# Recognition of Moraxella phage antitermination protein Q by a nanobody

The starting design was a 120-residue nanobody (VHH) modelled against a largely helical face of phage antitermination protein Q from Moraxella.

Target sequence: MNEYKEWGKWVRHDPDRLSAKSSWGLVMRNNVPMGYDNYRMTDERGCQIDAAVASLASYSKVCAHVFVMTYVYGWSRDKIAKEYMTELMYQNTGRKATRFDVKDRLLVAEGYVAGITNIC

Starting nanobody: QVKLQQSGGGLVQPGGSLRLSCAASESNFITLAMGWYRQAPGNQRELVATITDEGTTNYADSVKGRFTISRDNAKNTVYLQMNNLEPGDTAVYYCNLLMLGPDGKVKKYWGQGTQVTVSS

Computed backbone of the complex, before any changes:
């Protein structure tokens, strides 16, 4: 069971659960596709993951965006590459983003969130 | 609507220096990157330097070691310090803003351009 997919469902029930207060948080909350799928996520654990994602956004907005687009928006890696990352990647490298560029950022995001939320 | 206000530029002799500035007029968007492009007559617009919101820089090979991009997050402003200018640097320089808009889509905005002329 992917805990972050359950977190995504938890956020889709109430987009205000993305608690970041900056203009980053506002844009991300406004685009959450609300849904009412059943989920296995306590409010306490959901808030811990949300806090870790907000912390990640202070370190790397791109990694935080990719995490939210993946687990909350439900976007495929190809869609994130095409719709979100390609212009940024093109400016930096002269090439389009691929799903592998998205996967790299998602792996960083997952490691960051796990590192914060699994430490006692 | 975002407006990019450019300043700096002008006429300088080879070996001289110039500093370009570009300020974004609003902050209700998520900045992903800012940068500088240039276009000489008869040529396509080319990347000069970019800086991401995280501080990662990228430079065209032709300007590495001579140009430095920097930004002031408090003023939403990007700078280009151009040292040891050559006649080949003569172009109109355009500020660029890459942002995530309130509709969740990536957008690009351009400044009006400023002329840099390097002539003996």
């Amino acid at each position: 069971m992917n805990e972050y997919k359950e977190w995504g469902k938890w956020v889709r029930h109430d987009p205000d659960r993305l608690s970041a207060k900056s203009s980053w948080g506002l844009v991300m909350r406004n685009n959450v596709p609300m849904g009412y799928d059943n989920y296995r996520m306590t409010d306490e654990r959901g808030c811990q993951i949300d806090a870790a994602v907000a912390s990640l956004a202070s370190y790397s907005k791109v990694c935080a965006h990719v995490f939210v687009m993946t687990y909350v928006y439900g976007w495929s890696r190809d869609k994130i590459a095409k719709e979100y990352m390609t212009e940024l990647m093109y400016q930096n490298t002269g090439r389009k983003a691929t799903r592998f560029d998205v996967k790299d950022r998602l792996l960083v995001a997952e490691g960051y969130v796990a590192g914060i939320t699994n430490i006692c | 609507q975002v407006k990019l206000q450019q300043s700096g530029g002008g006429l300088v002799q080879p070996g001289g220096s110039l500093r370009l500035s570009c300020a974004a007029s609003e902050s209700n968007f998520i900045t992903l990157a800012m940068g500088w492009y240039r276009q000489a007559p008869g040529n396509q617009r080319e990347l000069v330097a970019t800086i991401t919101d995280e501080g990662t820089t990228n430079y065209a090979d032709s300007v590495k070691g001579r140009f430095t991009i920097s930004r002031d997050n408090a003023k939403n402003t990007v700078y280009l310090q151009m040292n040891n200018l050559e006649p080949g640097d003569t172009a109109v320089y355009y500020c660029n803003l890459l942002m995530l808009g309130p509709d969740g889509k990536v957008k690009k905005y351009w400044g009006q351009g400023t002329q840099v002329t390097v002539s003996s």

Numbering is sequential along each chain rather than following an antibody scheme. All structures and effects on binding described here were computed, not measured.

In CDR1, I30 rested on the target's W24, V27 and H65, and L32 on its Y84. CDR2 made mostly polar contacts with target residues S60, K61, Q91 and N92. CDR3 stretched across the target from V27 and N31 to Y84, E87, L88 and Q91. Each mutant was compared with the parent sequence, meaning the best design up to that point.

## Mutant 1: L98T

With L98T in place, predicted binding fell sharply. In CDR3, L98 had lain against the target's E87, L88 and Q91, whereas the mutant could not be placed reliably on the target. Threonine is shorter and more polar, and probably covered this helical surface poorly.

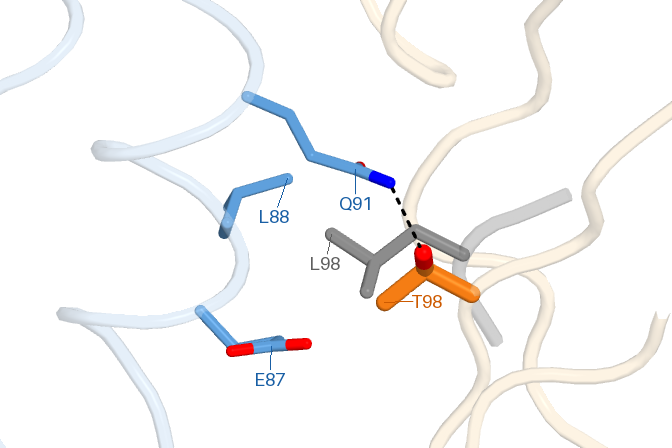
L98T beside target residues E87, L88 and Q91, with the old side chain gray, the new one orange and the target's residues blue. Throughout, dashed lines are the polar contacts of just the one model drawn; a bond that most other predictions lack is treated as absent in the text.

## Mutant 2: N58T

N58T was predicted to destabilize the complex severely. The amide of N58, in CDR2, had hydrogen-bonded to the backbone of target residues Q91 and N92. No dependable binding mode emerged with threonine, whose shorter side chain may have been unable to reproduce those bonds.

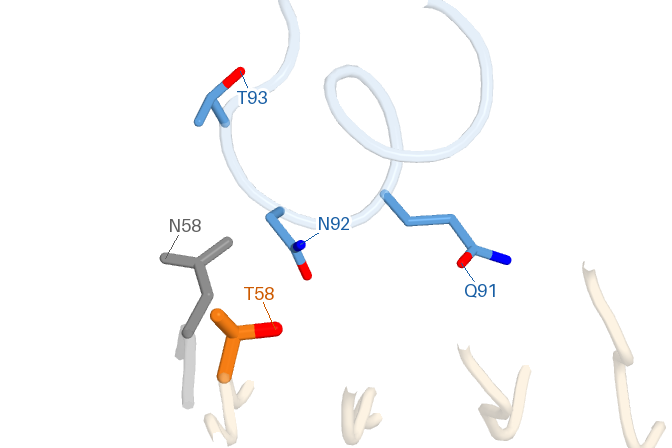
N58T with target residues Q91, N92 and T93.

## Mutant 3: L100I

Following L100I, the target was expected to be bound far worse than by the parent sequence. L100, in CDR3, had nestled against the target's V27 and Y84, and the mutant's placement was uncertain. Isoleucine is similarly hydrophobic but branches next to the backbone, which points to a requirement of shape.

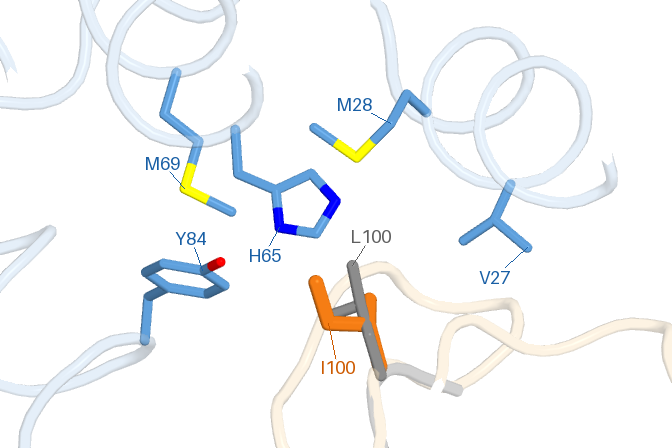
L100I with target residues V27, M28, H65, M69 and Y84.

## Mutant 4: G104L

The computed effect of G104L on binding was favorable. The CDR3 glycine had only grazed the target's V27 and N31, while leucine settled against its N31, Y73 and W75. Covering this aromatic patch apparently outweighed two lost contacts, those of binder L47 with target Q91 and binder L100 with target V27. This mutant became the parent sequence.

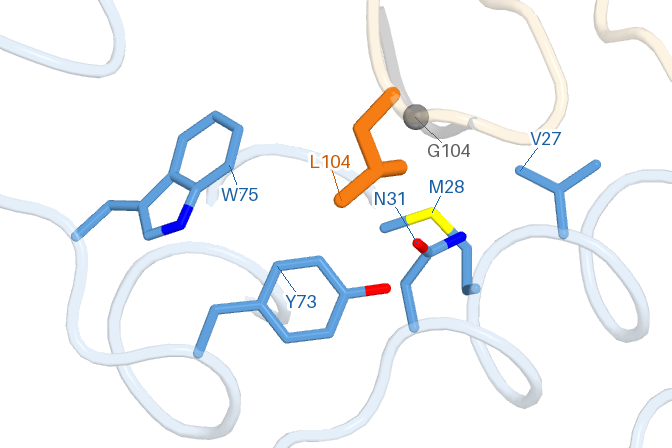
G104L with target residues V27, M28, N31, Y73 and W75.

## Mutant 5: N96L and V106T

Predicted affinity following N96L and V106T decreased. Both positions lie in CDR3. Leucine leaned on the target's Q91, which N96 only brushed in the parent sequence, and threonine kept valine's contact with the target's Y84. Placing a nonpolar group by an amide, or a hydroxyl against a ring, could have been costly, but the two effects could not be separated.

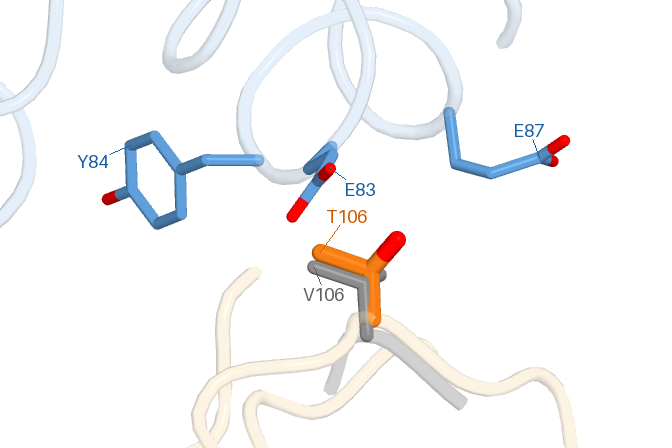
V106T with target residues E83, Y84 and E87.

## Mutant 6: N58Q

N58Q left the parent sequence the better predicted binder. N58 was by now only marginally in touch with the target's Q91 and N92, and the longer glutamine rested on N92. Meanwhile, packing against the target's E87 passed from binder K108 to V106. The extra length may have shifted the interface unhelpfully, although these contacts did not establish a cause.

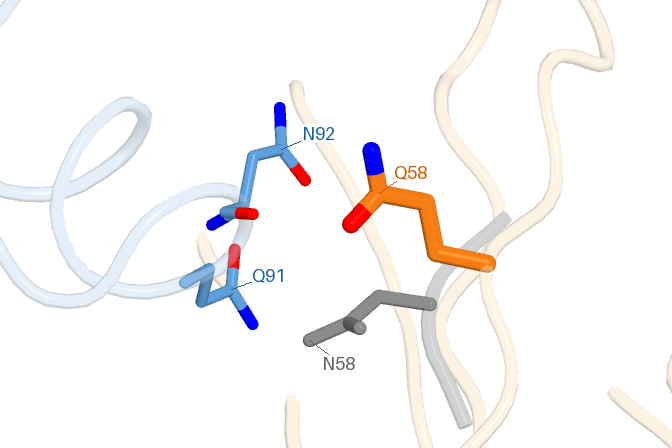
N58Q with target residues Q91 and N92.

## Mutant 7: S27T

With S27T in place, modelled binding stayed about level. Serine and threonine alike merely skimmed the target's S23 from CDR1, so the added methyl group seemed to have little to act on. The edit was not kept.

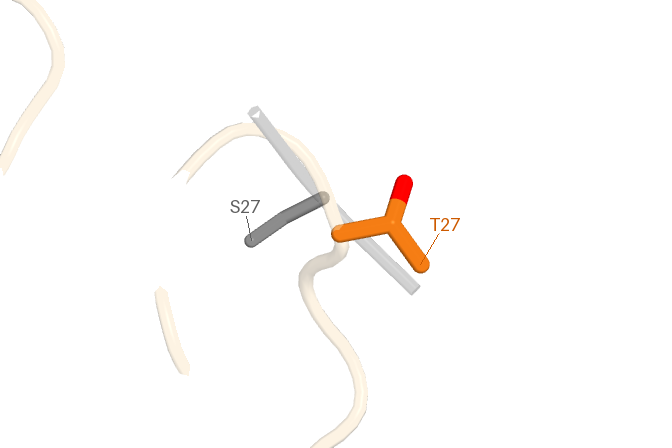
S27T, with no target residue close enough to be drawn.

## Mutant 8: L100V

L100V destabilized the predicted complex. Valine retained leucine's contact with the target's Y84, and binder V106 gained one with the target's E87. Like isoleucine, however, valine branches next to the backbone, and it probably filled the space beside Y84 less well than leucine.

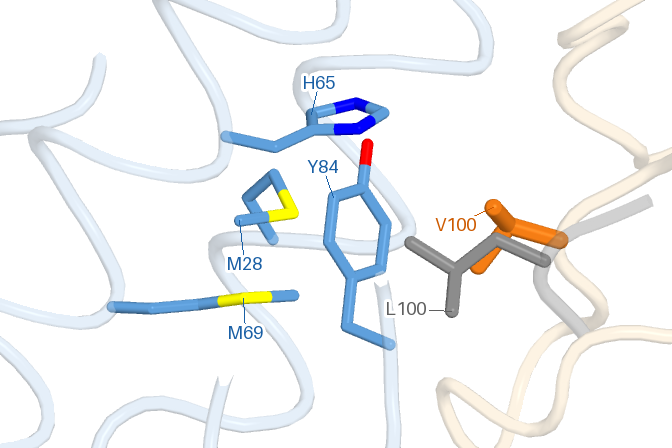
L100V with target residues M28, H65, M69 and Y84.

## Mutant 9: D53Y and V106Y

Following D53Y and V106Y, the target was predicted to be bound much worse, and no credible arrangement of the complex was found. The first edit removed the charge behind CDR2's salt bridge to the target's K61. The second put a bulky ring where valine had met the target's Y84. Either could have been responsible.

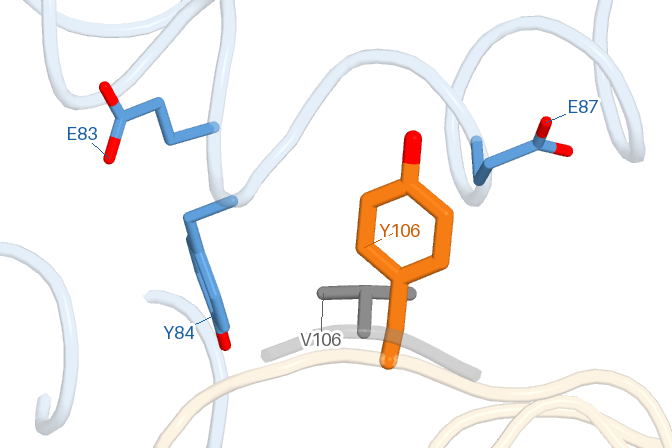
V106Y with target residues E83, Y84 and E87.

## Mutant 10: N96A and V106L

Together, N96A and V106L had an unfavorable computed effect on binding. Alanine gave up asparagine's light contact with the target's Q91, and leucine lay on the target's E87 and L88 instead of Y84. Binder L32 reached target H65, while binder K108 no longer packed against target E87. Leaving the Y84 ring may have hurt, but neither edit was tested alone.

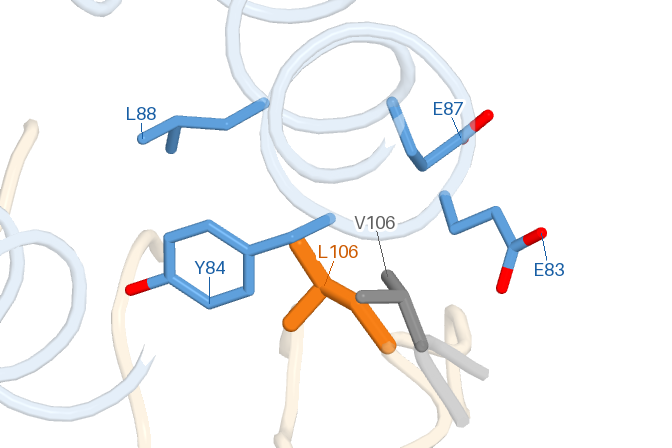
V106L with target residues E83, Y84, E87 and L88.

## Mutant 11: D53P and L100W

Expected affinity following D53P and L100W decreased steeply, and the model offered no trustworthy placement. Proline could not form the salt bridge to the target's K61 and would constrain the CDR2 backbone. Tryptophan may have been too large for leucine's place beside the target's Y84. The share due to each remained unknown.

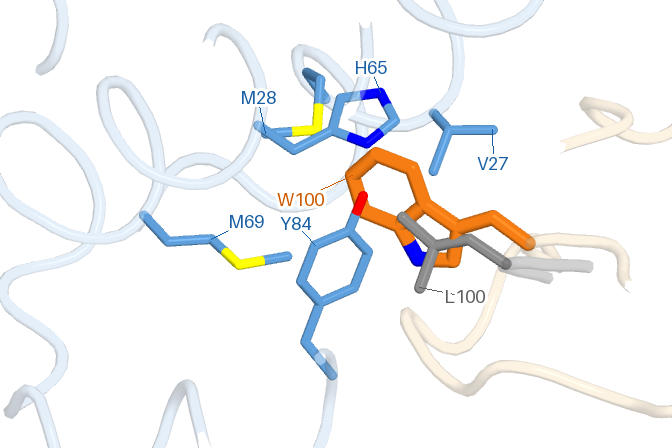
L100W with target residues V27, M28, H65, M69 and Y84.

## Mutant 12: I30F

I30F yielded a weaker predicted binder than the parent sequence. The CDR1 isoleucine had fitted among the target's W24, V27 and H65. Phenylalanine kept V27 but traded the other two for S23, suggesting that its flat ring could not occupy the same recess.

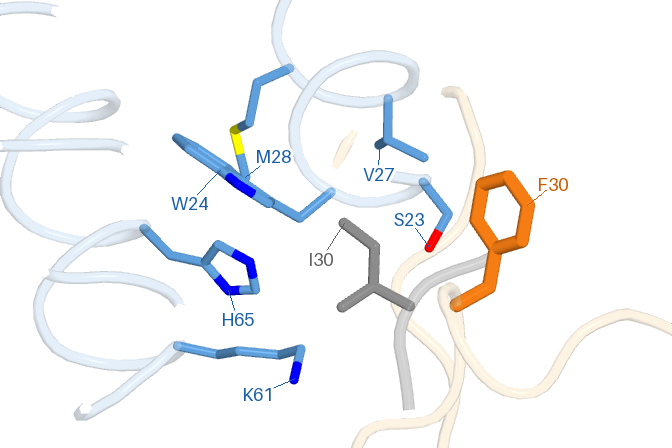
I30F with target residues S23, W24, V27, M28, K61 and H65.

## Mutant 13: E54Q

With E54Q in place, computed binding was essentially unchanged. Glutamine still lay against S60, in a target loop, but lacked the hydrogen bond that the CDR2 glutamate had made to it. Binder K108 also lost its packing and salt bridge with the target's E87. Neither polar link seemed decisive, and the edit was set aside.

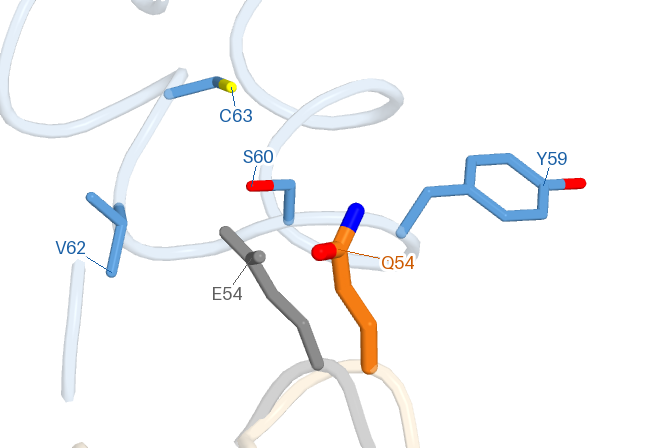
E54Q with target residues Y59, S60, V62 and C63.

## Mutant 14: A33D and L98I

A33D and L98I together were predicted to stabilize the complex. In CDR1, alanine had scarcely reached the target's L88 and Q91, whereas aspartate pressed on L88 and hydrogen-bonded to its N92. Isoleucine at 98 kept the contacts with the target's E87 and L88 and added Q91.

Nearby, binder I30 and L32 both gained contact with target K61, and L32 also with target L88, although the salt bridge from binder K108 to target E87 was lost. A closer seating of CDR1 plausibly contributed, but neither edit could be credited alone. Both entered the parent sequence.

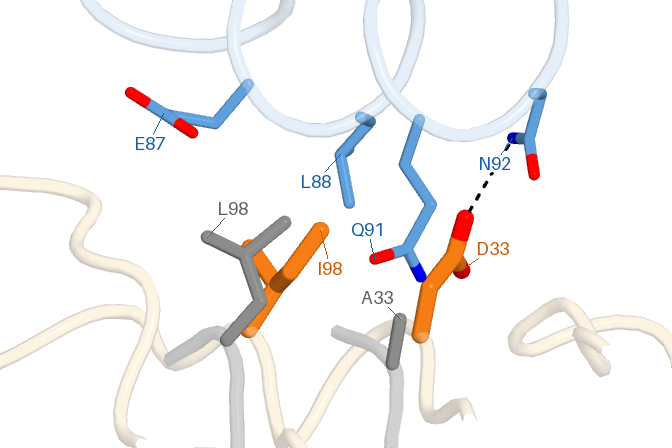
L98I and A33D with target residues E87, L88, Q91 and N92.

## Mutant 15: L100I

Following L100I in this new background, the target was again expected to be bound far worse. Leucine had been in contact with the target's V27, H65 and Y84, and its isomer gave no reliable complex. The apparent need for leucine's shape had survived the surrounding changes.

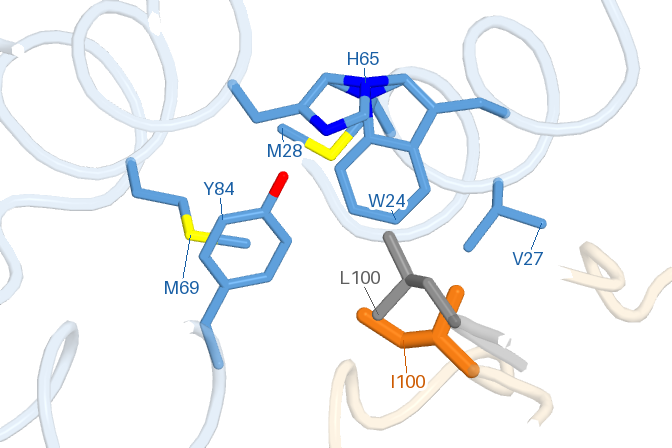
L100I with target residues W24, V27, M28, H65, M69 and Y84.

## Mutant 16: F29Y

The modelled effect of F29Y on binding was favorable. Neither aromatic residue made a lasting contact with the target from this CDR1 position, but binder D53 gained a hydrogen bond to the backbone of target V62. The added hydroxyl may have acted indirectly through loop conformation, though the contacts did not show how. The edit was carried forward.

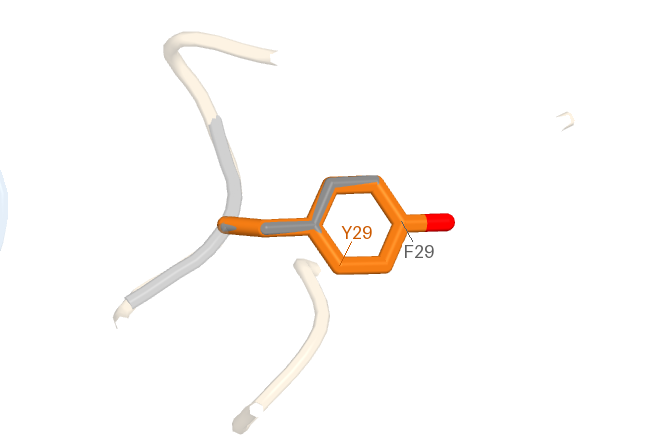
F29Y, with no target residue close enough to be drawn.

## The resulting design

The best design combined F29Y, A33D, L98I and G104L. It was predicted to bind far better than the starting nanobody, and its interface was modelled with confidence.

Final nanobody: QVKLQQSGGGLVQPGGSLRLSCAASESNYITLDMGWYRQAPGNQRELVATITDEGTTNYADSVKGRFTISRDNAKNTVYLQMNNLEPGDTAVYYCNLIMLGPDLKVKKYWGQGTQVTVSS

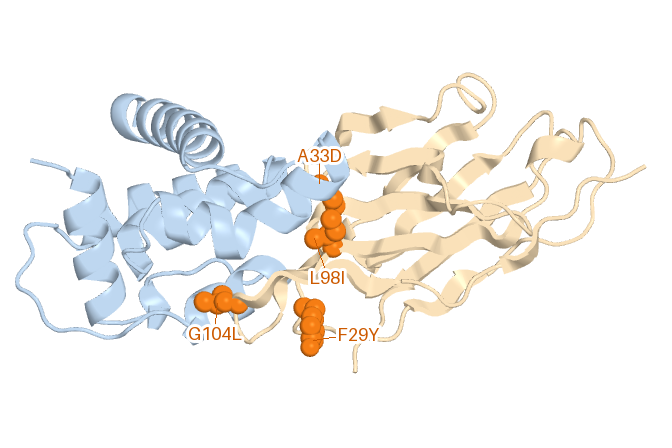
The whole final complex, with the target pale blue, the binder pale orange and the side chains that differ from the start as orange spheres.

## What the target wants from a binder

The predictions favored closely fitted aliphatic side chains at the center. These were leucine at binder position 100 against the target's V27 and Y84, isoleucine at 30 among its W24, V27 and H65, and leucine or isoleucine at 98 over its E87, L88 and Q91. Leucine at 104 extended the interface to the target's Y73 and W75. Valine at 106 suited the target's Y84, although its replacements were tested only alongside other edits.

Around this core, the models favored aspartate at 53 facing the target's K61 and, in combination with L98I, aspartate at 33 facing its N92. Asparagine was preferred at 58, and was retained at 96 near the target's Q91. Tyrosine at 29 helped without direct contact, while positions 27 and 54 tolerated the conservative edits tried.

The predictions argued against isoleucine or valine at 100, threonine at 98, phenylalanine at 30, and threonine or glutamine at 58. Removing the charge at 53 while adding a large aromatic at 100 or 106 also fared very poorly. On this surface, side-chain shape appeared to matter as much as hydrophobicity.